# Designing a minibinder for a Curtobacterium HEPN domain protein

The target is a HEPN domain-containing protein from Curtobacterium.

Target sequence: MAPSPPQEGRTLTPPKLPSTTDGDGAFMRGRLEKAKGFLESAETLFEFGAEDGILSPTSPHANSFVDLCVDAGIAAADAICIGKTGRYSSGASHNDGVSILRDATDRPIAKHLETLVRVKNKAAYSARSVDASDIQNAGAAARALVAVAEDLV

Starting binder sequence: SSTKEEKENRKKIRKMARILAKGLEEGDGEGVKKEYIKLYKKGEAPSIEDLISLVEKHVLPHMPEYQPLLEWLKEIKKELE

Predicted complex (target, then binder):
């Protein structure tokens, strides 16, 4: 009777730990100021493109609005992480940034950054990849993250 | 929280931004000037300096093809002087 083949050992790679680096109060404030500037630019472009409070995905402003919301949210998340832990994401992966923010804060706050990362990834593969919900969600997420960052400073 | 003045100023900016965007789409700088002056006479226009600053600071870095808006706004400013 032939023995069953052993269960194969998987090549187990340790989970990649998110890369972080130290940030001080000056860097935290600098990231917050960048976040506020990106959000102000996003909201200005929204006003140029929106009709009845709605920015159409076909508007020429839509992609720039989303990109600026993402930039605002990422900068705000850096400021939040520094304010909470003294550290922020230094890796190339924005998904690592979501994990770092979640660990520094909570799931509701980190979900805002997750939304922005998802929309950024969607937009990277097509100039017309965003839709109406992406636009609304990006704006709300960016505003929420900047508000959290502002409360910490 | 916004003051009543800030909310009114945002409303003026929203209205004027739509006029500017439509004028750029149509290539109609004269129409933009006429609409601004009409709102200005009614006390409903945003400051021309505020509009120039908004376009320079927040629009042109992301939409450089909007340069004609700045030229039209500067012409309006000159007419108001």
């Amino acid at each position: 009777m032939a023995p069953s083949p052993p269960q194969e050992g998987r090549t187990l790679t340790p989970p990649k730990l998110p890369s972080t680096t130290d940030g001080d109060g000056a860097f935290m404030r600098g990231r917050l100021e960048k976040a506020k500037g990106f959000l102000e630019s996003a909201e200005t472009l929204f006003e140029f493109g929106a009709e009845d409070g709605i920015l159409s995905p076909t508007s020429p402003h839509a992609n720039s609005f989303v990109d600026l919301c993402v930039d605002a949210g990422i900068a705000a998340a850096d400021a939040i992480c520094i304010g909470k832990t003294g550290r922020y994401s230094s890796g190339a992966s924005h998904n690592d940034g979501v994990s770092i923010l979640r660990d520094a804060t909570d799931r509701p706050i980190a979900k805002h950054l997750e939304t922005l990362v998802r929309v950024k990834n969607k937009a990277a593969y097509s100039a017309r990849s965003v839709d109406a919900s992406d636009i609304q969600n990006a704006g709300a997420a960016a505003r929420a993250l900047v508000a959290v960052a502002e409360d910490l400073v | 929280s916004s003051t009543k003045e800030e909310k009114e100023n945002r409303k003026k900016i929203r209205k004027m931004a739509r006029i500017l965007a439509k004028g750029l789409e149509e290539g109609d700088g004269e129409g933009v000037k006429k609409e601004y002056i009409k709102l200005y006479k009614k006390g409903e226009a945003p400051s021309i300096e505020d509009l120039i600053s908004l376009v320079e600071k927040h629009v042109l870095p992301h939409m450089p093809e909007y340069q004609p808006l700045l030229e039209w706004l500067k012409e309006i400013k000159k007419e108001l002087e």

Every structure and outcome described here comes from computation, and nothing rests on a binding measurement.

## Design 1: Leu20Met and Val59Glu

With the starting binder as the baseline, what do Leu20Met in its first helix and Val59Glu in its third do?

Result: The pair is predicted to destabilize the complex greatly. In the baseline, both binder residues rest against target Phe48, and Val59 also meets target Leu45. The mutant has no reliable placement on the target, so its contacts are unknown. Methionine stays hydrophobic, which makes glutamate the likelier culprit, since burying a charge among nonpolar side chains is costly. Neither mutation is kept.

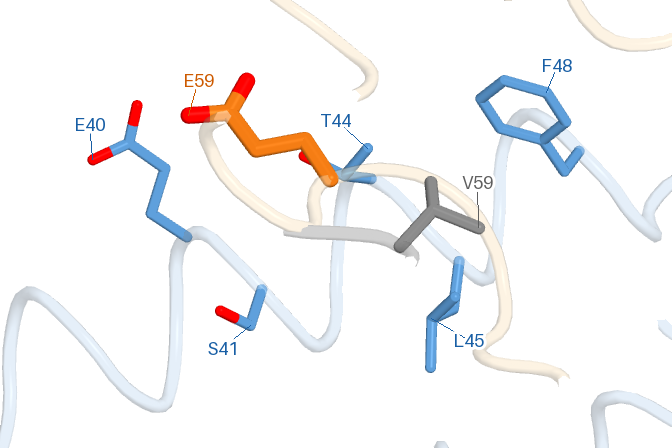
Val59Glu, overlaid on the baseline pose, with the old side chain in gray, the new one in orange and target residues, including Leu45 and Phe48, in blue. The close-ups each come from a single predicted structure, whose polar contacts are dashed; the description keeps to bonds found in a majority of the models.

## Design 2: Ala17Met and His58Tyr

How does the binder fare with the larger side chains of Ala17Met in helix 1 and His58Tyr in helix 3?

Result: A less stable complex is predicted, and the baseline stays. Binder Ala17 sits against target Phe48, while binder His58 lies along target Glu40, Ser41 and Thr44, hydrogen bonding to Glu40 and Ser41. No clear binding mode emerges after the change. Tyrosine may be too long to reproduce those bonds, and methionine may crowd the target's ring.

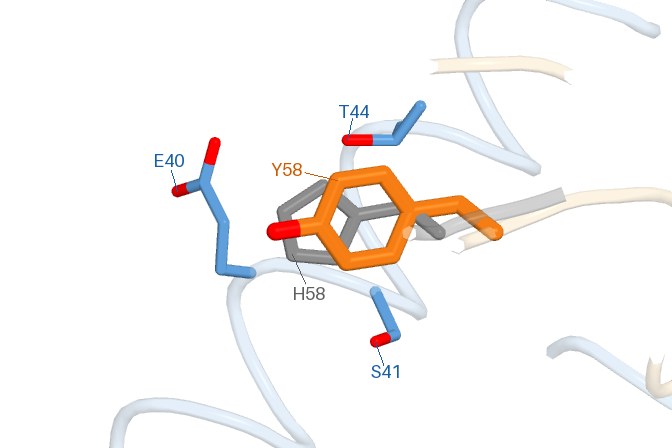
His58Tyr beside target Glu40, Ser41 and Thr44.

## Design 3: Arg14Pro, Ala17Met and Arg18Leu

What happens when binder helix 1 takes Arg14Pro, Ala17Met and Arg18Leu together?

Result: These mutations are predicted to destabilize the complex and are dropped. Binder Arg14 originally forms a salt bridge with target Glu47, Ala17 meets target Phe48, and Arg18 grazes target Ala50. The mutant's position is uncertain. Proline cannot make the salt bridge and tends to disrupt helices, and losing both arginines may suit this acidic surface poorly.

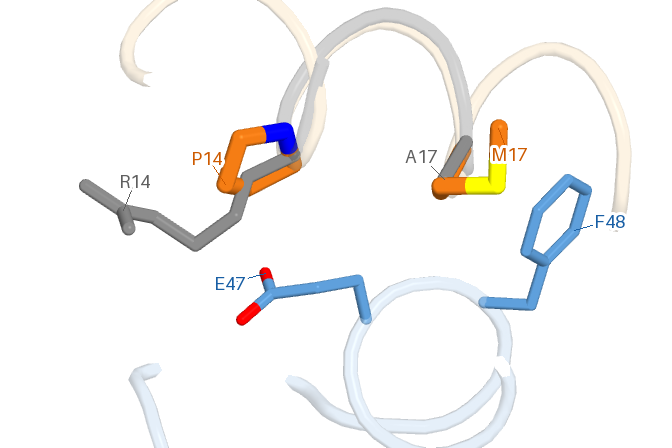
Ala17Met and Arg14Pro, overlaid on the baseline pose, near target Glu47 and Phe48.

## Design 4: Tyr40Ala and Met63Tyr

What follows from Tyr40Ala in binder helix 2 and Met63Tyr in the loop after helix 3?

Result: The complex is predicted to lose stability, so the baseline stands. Binder Tyr40 has no lasting contact with the target, whereas binder Met63 leans on target Pro60. The new contacts cannot be assigned. A rigid ring may fit less easily than flexible methionine, or removing the tyrosine from helix 2 may weaken the binder's own fold.

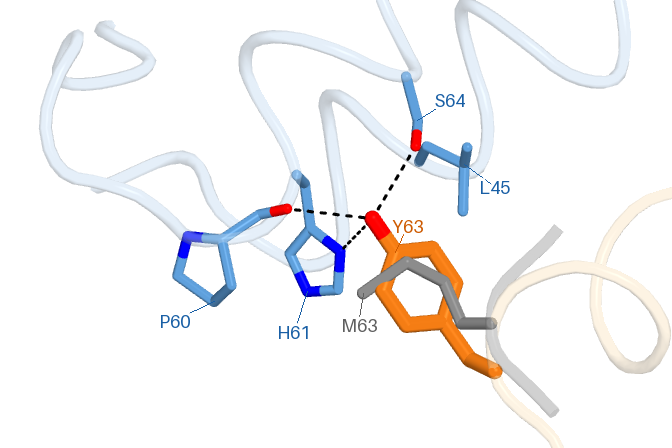
Met63Tyr with target Leu45, Pro60, His61 and Ser64.

## Design 5: Lys57Asn and His62Lys

How do Lys57Asn and His62Lys, both in binder helix 3, affect the complex?

Result: They are predicted to destabilize it and are not retained. Binder Lys57 only brushes target Ser41, but binder His62 nestles against target Leu45 and Leu68. The variant finds no dependable pose. Trading a compact, often neutral ring for a charged chain plausibly makes a poorer match to those leucines.

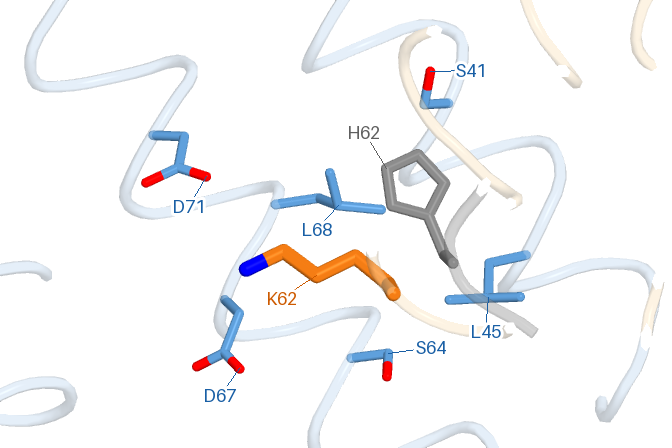
His62Lys among target residues including Leu45, Asp67, Leu68 and Asp71.

## Design 6: Arg14Asp and His58Lys

What is the effect of altering the binder's charges with Arg14Asp and His58Lys?

Result: Destabilization is predicted, and both mutations are discarded. In the baseline, binder Arg14 pairs with target Glu47, and binder His58 hydrogen bonds to target Glu40 and Ser41. Although the mutant's arrangement is unresolved, aspartate would be expected to repel target Glu47. Lysine might attract target Glu40, but it lacks histidine's shape and bonding geometry.

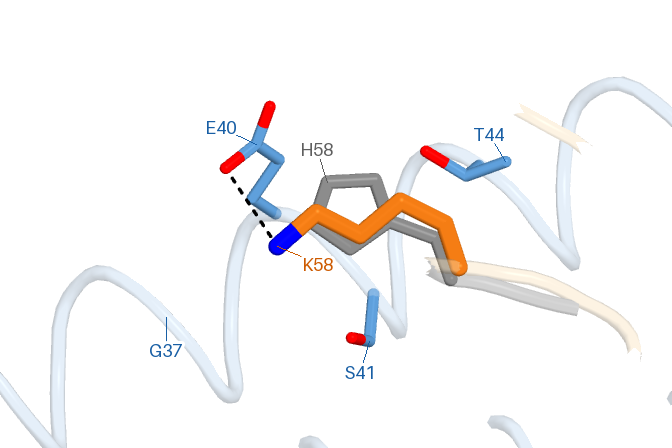
His58Lys with target Gly37, Glu40, Ser41 and Thr44.

## Design 7: Ala17Pro and Val59Glu

How does the binder respond to Ala17Pro combined with Val59Glu?

Result: This combination is predicted to destabilize the complex severely, leaving the baseline unchanged. Both original residues touch target Phe48, with Val59 also reaching target Leu45, and no trustworthy pose remains without them. Proline may distort binder helix 1, while glutamate again brings a charge to a hydrophobic patch.

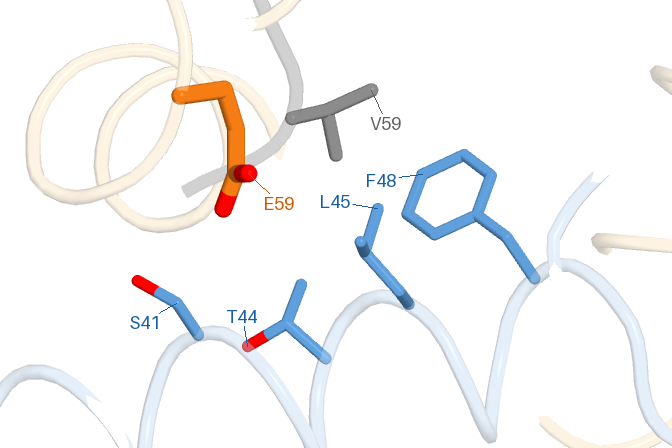
Val59Glu, overlaid on the baseline pose, facing target Ser41, Thr44, Leu45 and Phe48.

## Design 8: Leu20Met and Val59Arg

What if the binder pairs Leu20Met with a positive charge, Val59Arg?

Result: A large loss of stability is predicted, and the pair is set aside. The baseline's hydrophobic contacts with target Leu45 and Phe48 give way to an undefined interface. Arginine fares much as glutamate does in design 1, suggesting that this spot dislikes either charge, although both designs also carry Leu20Met.

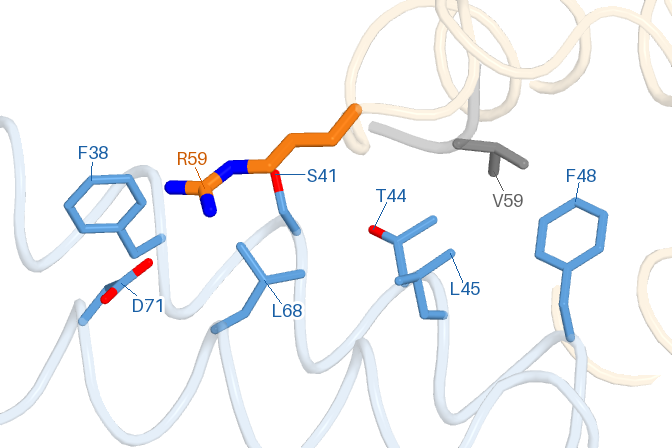
Val59Arg, overlaid on the baseline pose, with target residues including Leu45, Phe48 and Leu68.

## Design 9: Val55Phe, His58Tyr and His62Met

What comes of making binder helix 3 more hydrophobic through Val55Phe, His58Tyr and His62Met?

Result: The set is predicted to destabilize the complex and is not adopted. Binder Val55 starts at the fringe of target Phe48, His58 bonds to target Glu40 and Ser41, and His62 covers target Leu45 and Leu68. The variant cannot be placed with confidence. Extra nonpolar bulk apparently does not replace the fit of the histidines.

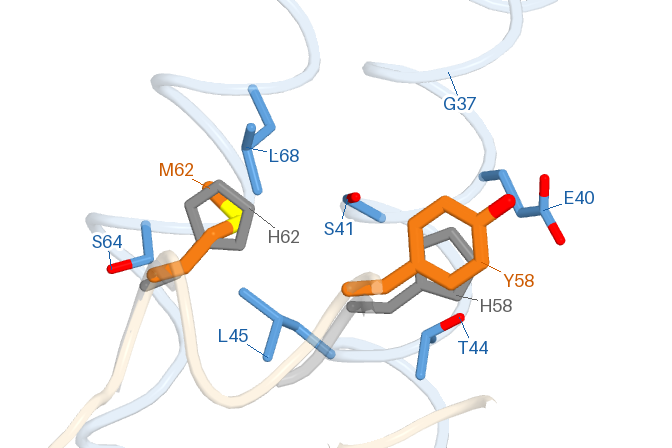
His58Tyr and His62Met, overlaid on the baseline pose, with target residues including Glu40, Ser41, Leu45 and Leu68.

## Design 10: Lys57Asn, His58Leu and His62Asn

How does the same binder helix fare with Lys57Asn, His58Leu and His62Asn?

Result: The prediction is a destabilized complex, so the baseline holds. Binder Lys57 is peripheral, so the histidines probably matter more, though the new contacts are unknown. Leucine cannot make the hydrogen bonds of binder His58 to target Glu40 and Ser41. Asparagine offers target Leu45 and Leu68 less surface than binder His62 does.

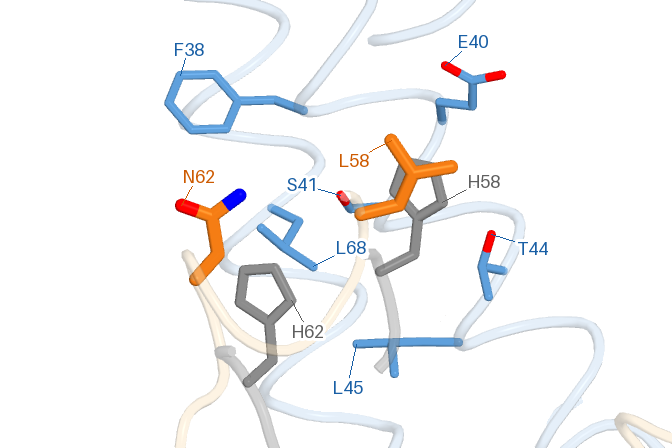
His58Leu and His62Asn near target Glu40, Ser41, Thr44, Leu45 and Leu68.

## Design 11: Arg18Asp and Tyr66Val

What do Arg18Asp in binder helix 1 and Tyr66Val in the loop after helix 3 do?

Result: Together they are predicted to destabilize the complex, and neither carries forward. Binder Arg18 skims target Ala50, while binder Tyr66 lies against target His61 and hydrogen bonds to it. The mutant has no well-defined pose. Valine lacks both the ring and the hydroxyl, and aspartate may be repelled by nearby target glutamates.

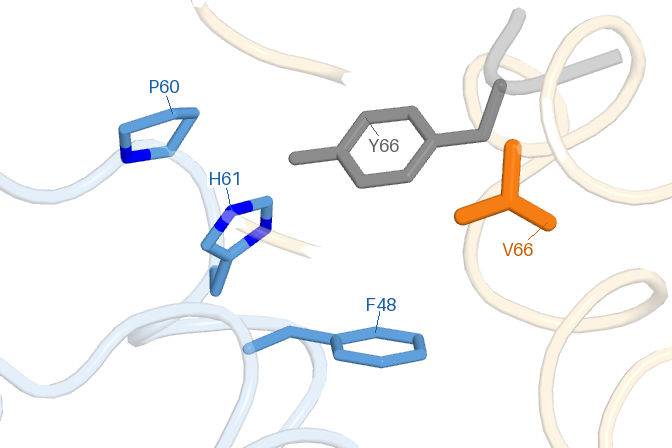
Tyr66Val with target Phe48, Pro60 and His61.

## Design 12: His58Lys and Met63Val

What happens when the binder combines His58Lys with Met63Val?

Result: Predicted stability falls, and the baseline remains. Binder His58 normally fits against target Glu40, Ser41 and Thr44, and binder Met63 reaches target Pro60. Where the variant sits is unclear. Lysine may fail to mimic the histidine ring, and the shorter valine may fall short of the target's proline.

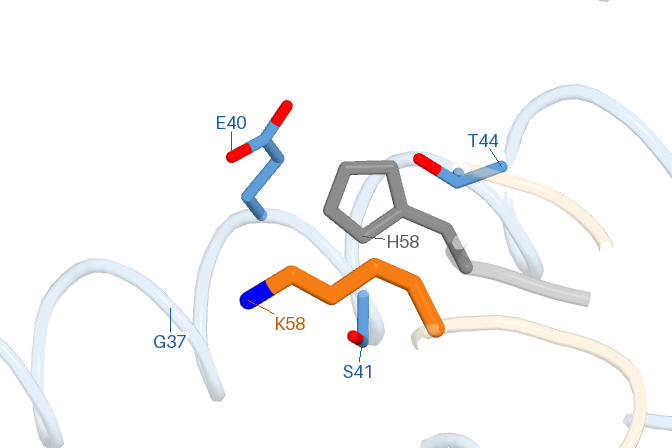
His58Lys alongside target Gly37, Glu40, Ser41 and Thr44.

## Design 13: Ser2Lys and Glu26Arg

How do Ser2Lys near the binder's N terminus and Glu26Arg in helix 1 affect the complex?

Result: They are predicted to stabilize it, and this design becomes the baseline. Neither position holds a steady target contact before or after, but binder Lys22 gains a salt bridge with target Glu51. Both mutations make the binder more positive, which may favor its approach to a glutamate-rich surface. Their individual contributions cannot be separated.

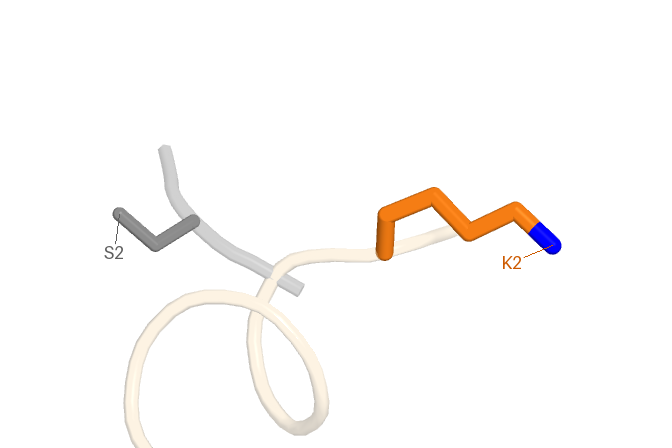
Ser2Lys, with the previous binder overlaid on the new pose and no target residue near enough to show.

## Design 14: Ala21Leu and Met63Ala

What follows from enlarging a binder helix 1 residue with Ala21Leu while trimming a loop residue with Met63Ala?

Result: The complex is predicted to be strongly destabilized, so design 13 stays the baseline. There, binder Ala21 lightly touches target Phe48, and binder Met63 skirts target Leu45, Pro60, His61 and Ser64. The mutant lacks a reliable pose. Such faint contacts hardly explain so large a loss, though leucine may crowd the ring while alanine leaves a gap.

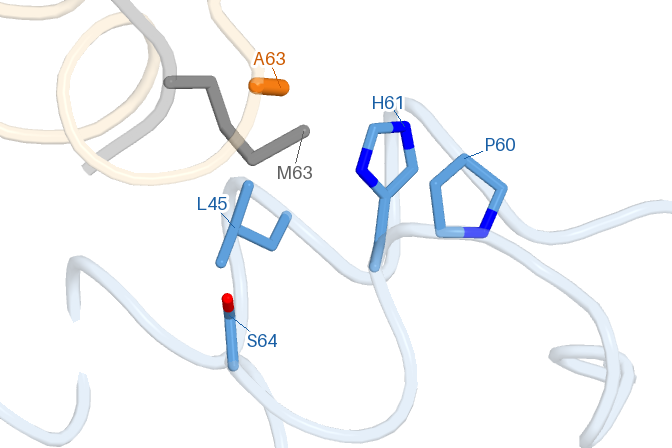
Met63Ala beside target Leu45, Pro60, His61 and Ser64.

## Design 15: Ala17Tyr, Ala21Glu and Met63Ser

How does the binder fare with Ala17Tyr, Ala21Glu and Met63Ser?

Result: These changes are predicted to destabilize the complex and are left behind. Binder Ala17 contacts target Glu47 and Phe48, Ala21 borders that same ring, and Met63 sits loosely near target Leu45 and Pro60. The new interface is unresolved. Bulk and charge may keep helix 1 away from target Phe48, and serine gives up methionine's nonpolar reach.

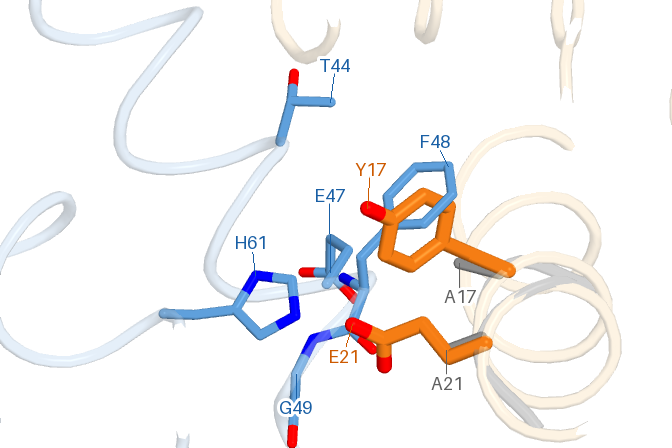
Ala17Tyr and Ala21Glu, overlaid on the baseline pose, with target residues including Glu47, Phe48 and Gly49.

## Design 16: Ile13Thr and Gly29Ala

What is the effect of Ile13Thr in binder helix 1 and Gly29Ala in helix 2?

Result: The pair is predicted to stabilize the complex greatly, and both mutations join the baseline. Neither site steadily touches the target in either design, although binder Met63 now settles against target Leu45. Direct contacts do not account for the size of the gain. Alanine favors helices more than glycine does and may steady the fold, but the threonine could also contribute.

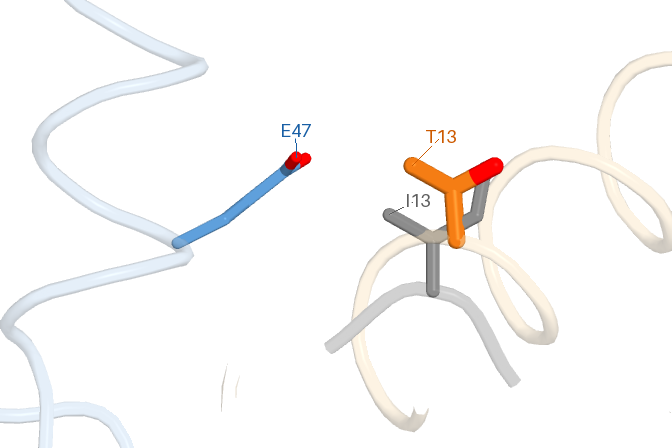
Ile13Thr with target Glu47.

## Design 17: Ala17Leu and Leu20Ile

What do the hydrophobic swaps Ala17Leu and Leu20Ile do in binder helix 1?

Result: They are predicted to destabilize the complex sharply, and design 16 remains the baseline. Binder Leu17 keeps alanine's contacts with target Glu47 and Phe48 and adds target Thr44, while binder Ile20 still meets target Phe48.

The costs seem to lie elsewhere. Binder Lys22 loses its salt bridge to target Glu51, and binder Glu25 comes close to that same negative charge. Binder Leu54 leaves target Phe48, and binder His58 trades target Thr44 for Gly37. A new salt bridge from binder Arg18 to target Glu47 does not compensate. The altered side chains may push the binder out of alignment.

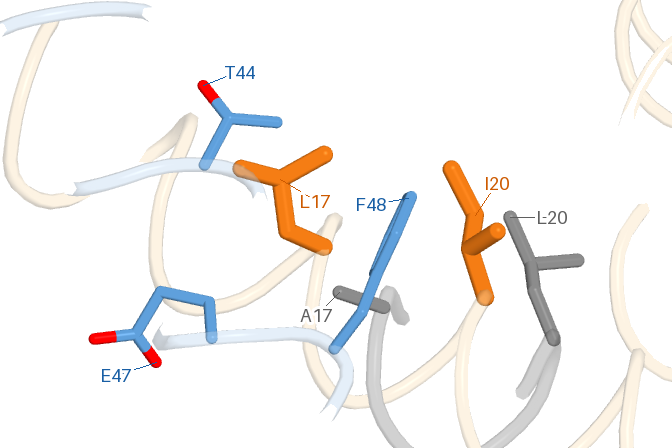
Ala17Leu and Leu20Ile near target Thr44, Glu47 and Phe48.

## Design 18: Arg10Met, Asp28Asn and Glu65Ser

What comes of Arg10Met in binder helix 1, together with Asp28Asn and Glu65Ser in its loops?

Result: A more stable complex is predicted, and all three enter the baseline. Binder Arg10 only grazes target Glu43, whereas Met10 lies against target Glu40. The loop positions make no steady target contact before or after.

Elsewhere, binder Lys2 reaches target Lys36, binder Lys7 forms a salt bridge with target Glu150, and binder Arg14 meets target Glu43. In exchange, binder Ala17 leaves target Glu47, and binder Leu20 and Leu54 leave target Phe48. Closer engagement at the start of helix 1 and the removal of acidic side chains may both help, but no mutation is tested alone.

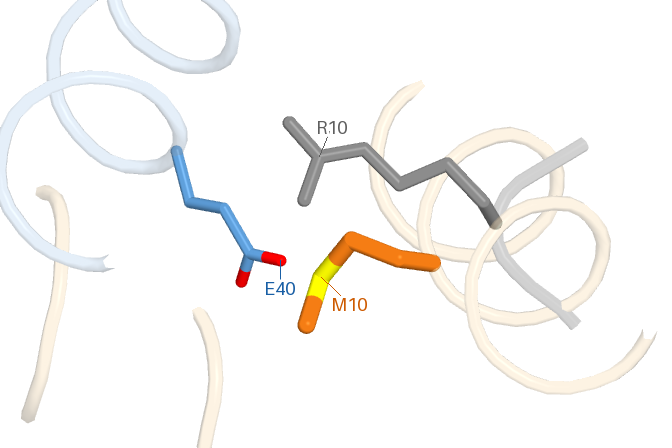
Arg10Met beside target Glu40, with the previous binder overlaid on the new pose.

## Design 19: Lys7Met, Val59Ile and Tyr66His

How does the binder respond to Lys7Met in helix 1, Val59Ile in helix 3 and Tyr66His in the following loop?

Result: The trio is predicted to destabilize the complex and is not kept. Binder Met7 loses lysine's salt bridge to target Glu150, and binder Lys2 parts from target Lys36. Binder Ile59 keeps target Phe48 and adds target Thr44 and Leu45. Binder His66 retains the contact with target Phe48 and the hydrogen bond to target His61, but no longer lies against the latter. The losses plausibly outweigh isoleucine's added contacts, which may not be beneficial themselves.

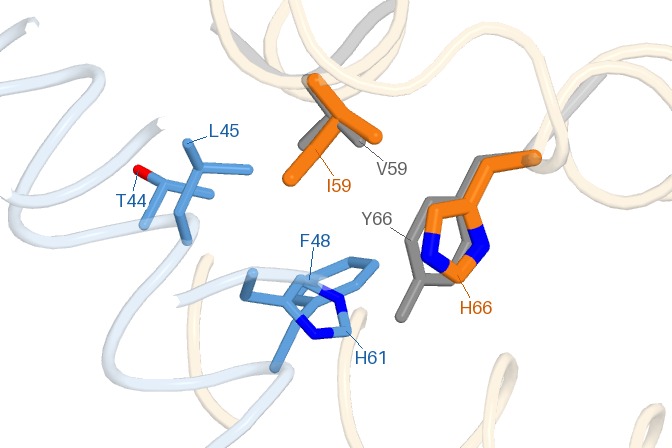
Val59Ile and Tyr66His with target Thr44, Leu45, Phe48 and His61.

## The final design

Design 18 is the best overall and is predicted to form a far more stable complex than the starting binder. It carries Ser2Lys, Arg10Met, Ile13Thr, Glu26Arg, Asp28Asn, Gly29Ala and Glu65Ser.

Final binder sequence: SKTKEEKENMKKTRKMARILAKGLERGNAEGVKKEYIKLYKKGEAPSIEDLISLVEKHVLPHMPSYQPLLEWLKEIKKELE

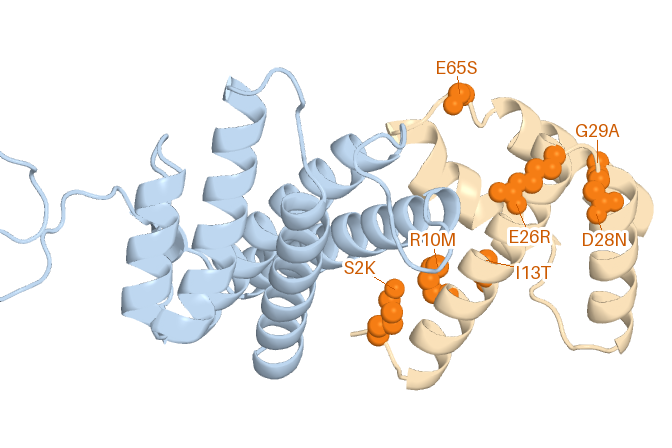
The whole final complex, with the target in pale blue, the binder in pale orange and side chains that differ from the start as orange spheres.

## What does this target want from a binder?

The predictions favor a snug, uncharged surround for target Phe48, supplied by binder Ala17, Ala21, Val59, Tyr66 and Leu69. Small side chains appear best at binder positions 17 and 21, and a compact hydrophobic one at 59. Nearby, they favor keeping binder His58 against target Glu40, Ser41 and Thr44, and binder His62 against target Leu68. Flexible binder Met63 spans target Leu45, Pro60 and His61, while binder Tyr66 offers that histidine a ring and a hydrogen bond.

Around this core, the predictions favor positive side chains facing the target's glutamates. Binder Lys7 pairs with target Glu150, binder Arg14 lies along target Glu43 and Glu47, and binder Arg18, Lys22 and Arg26 pair with target Glu51.

They disfavor charge at binder position 59, bulk at 17 or 21, proline in helix 1, acidic replacements for Arg14 or Arg18, and substitution of His58, His62, Met63 or Tyr66. These preferences are inferred from mutations made in groups. Every predicted gain comes from changing positions with little or no prior target contact while leaving the central residues in place.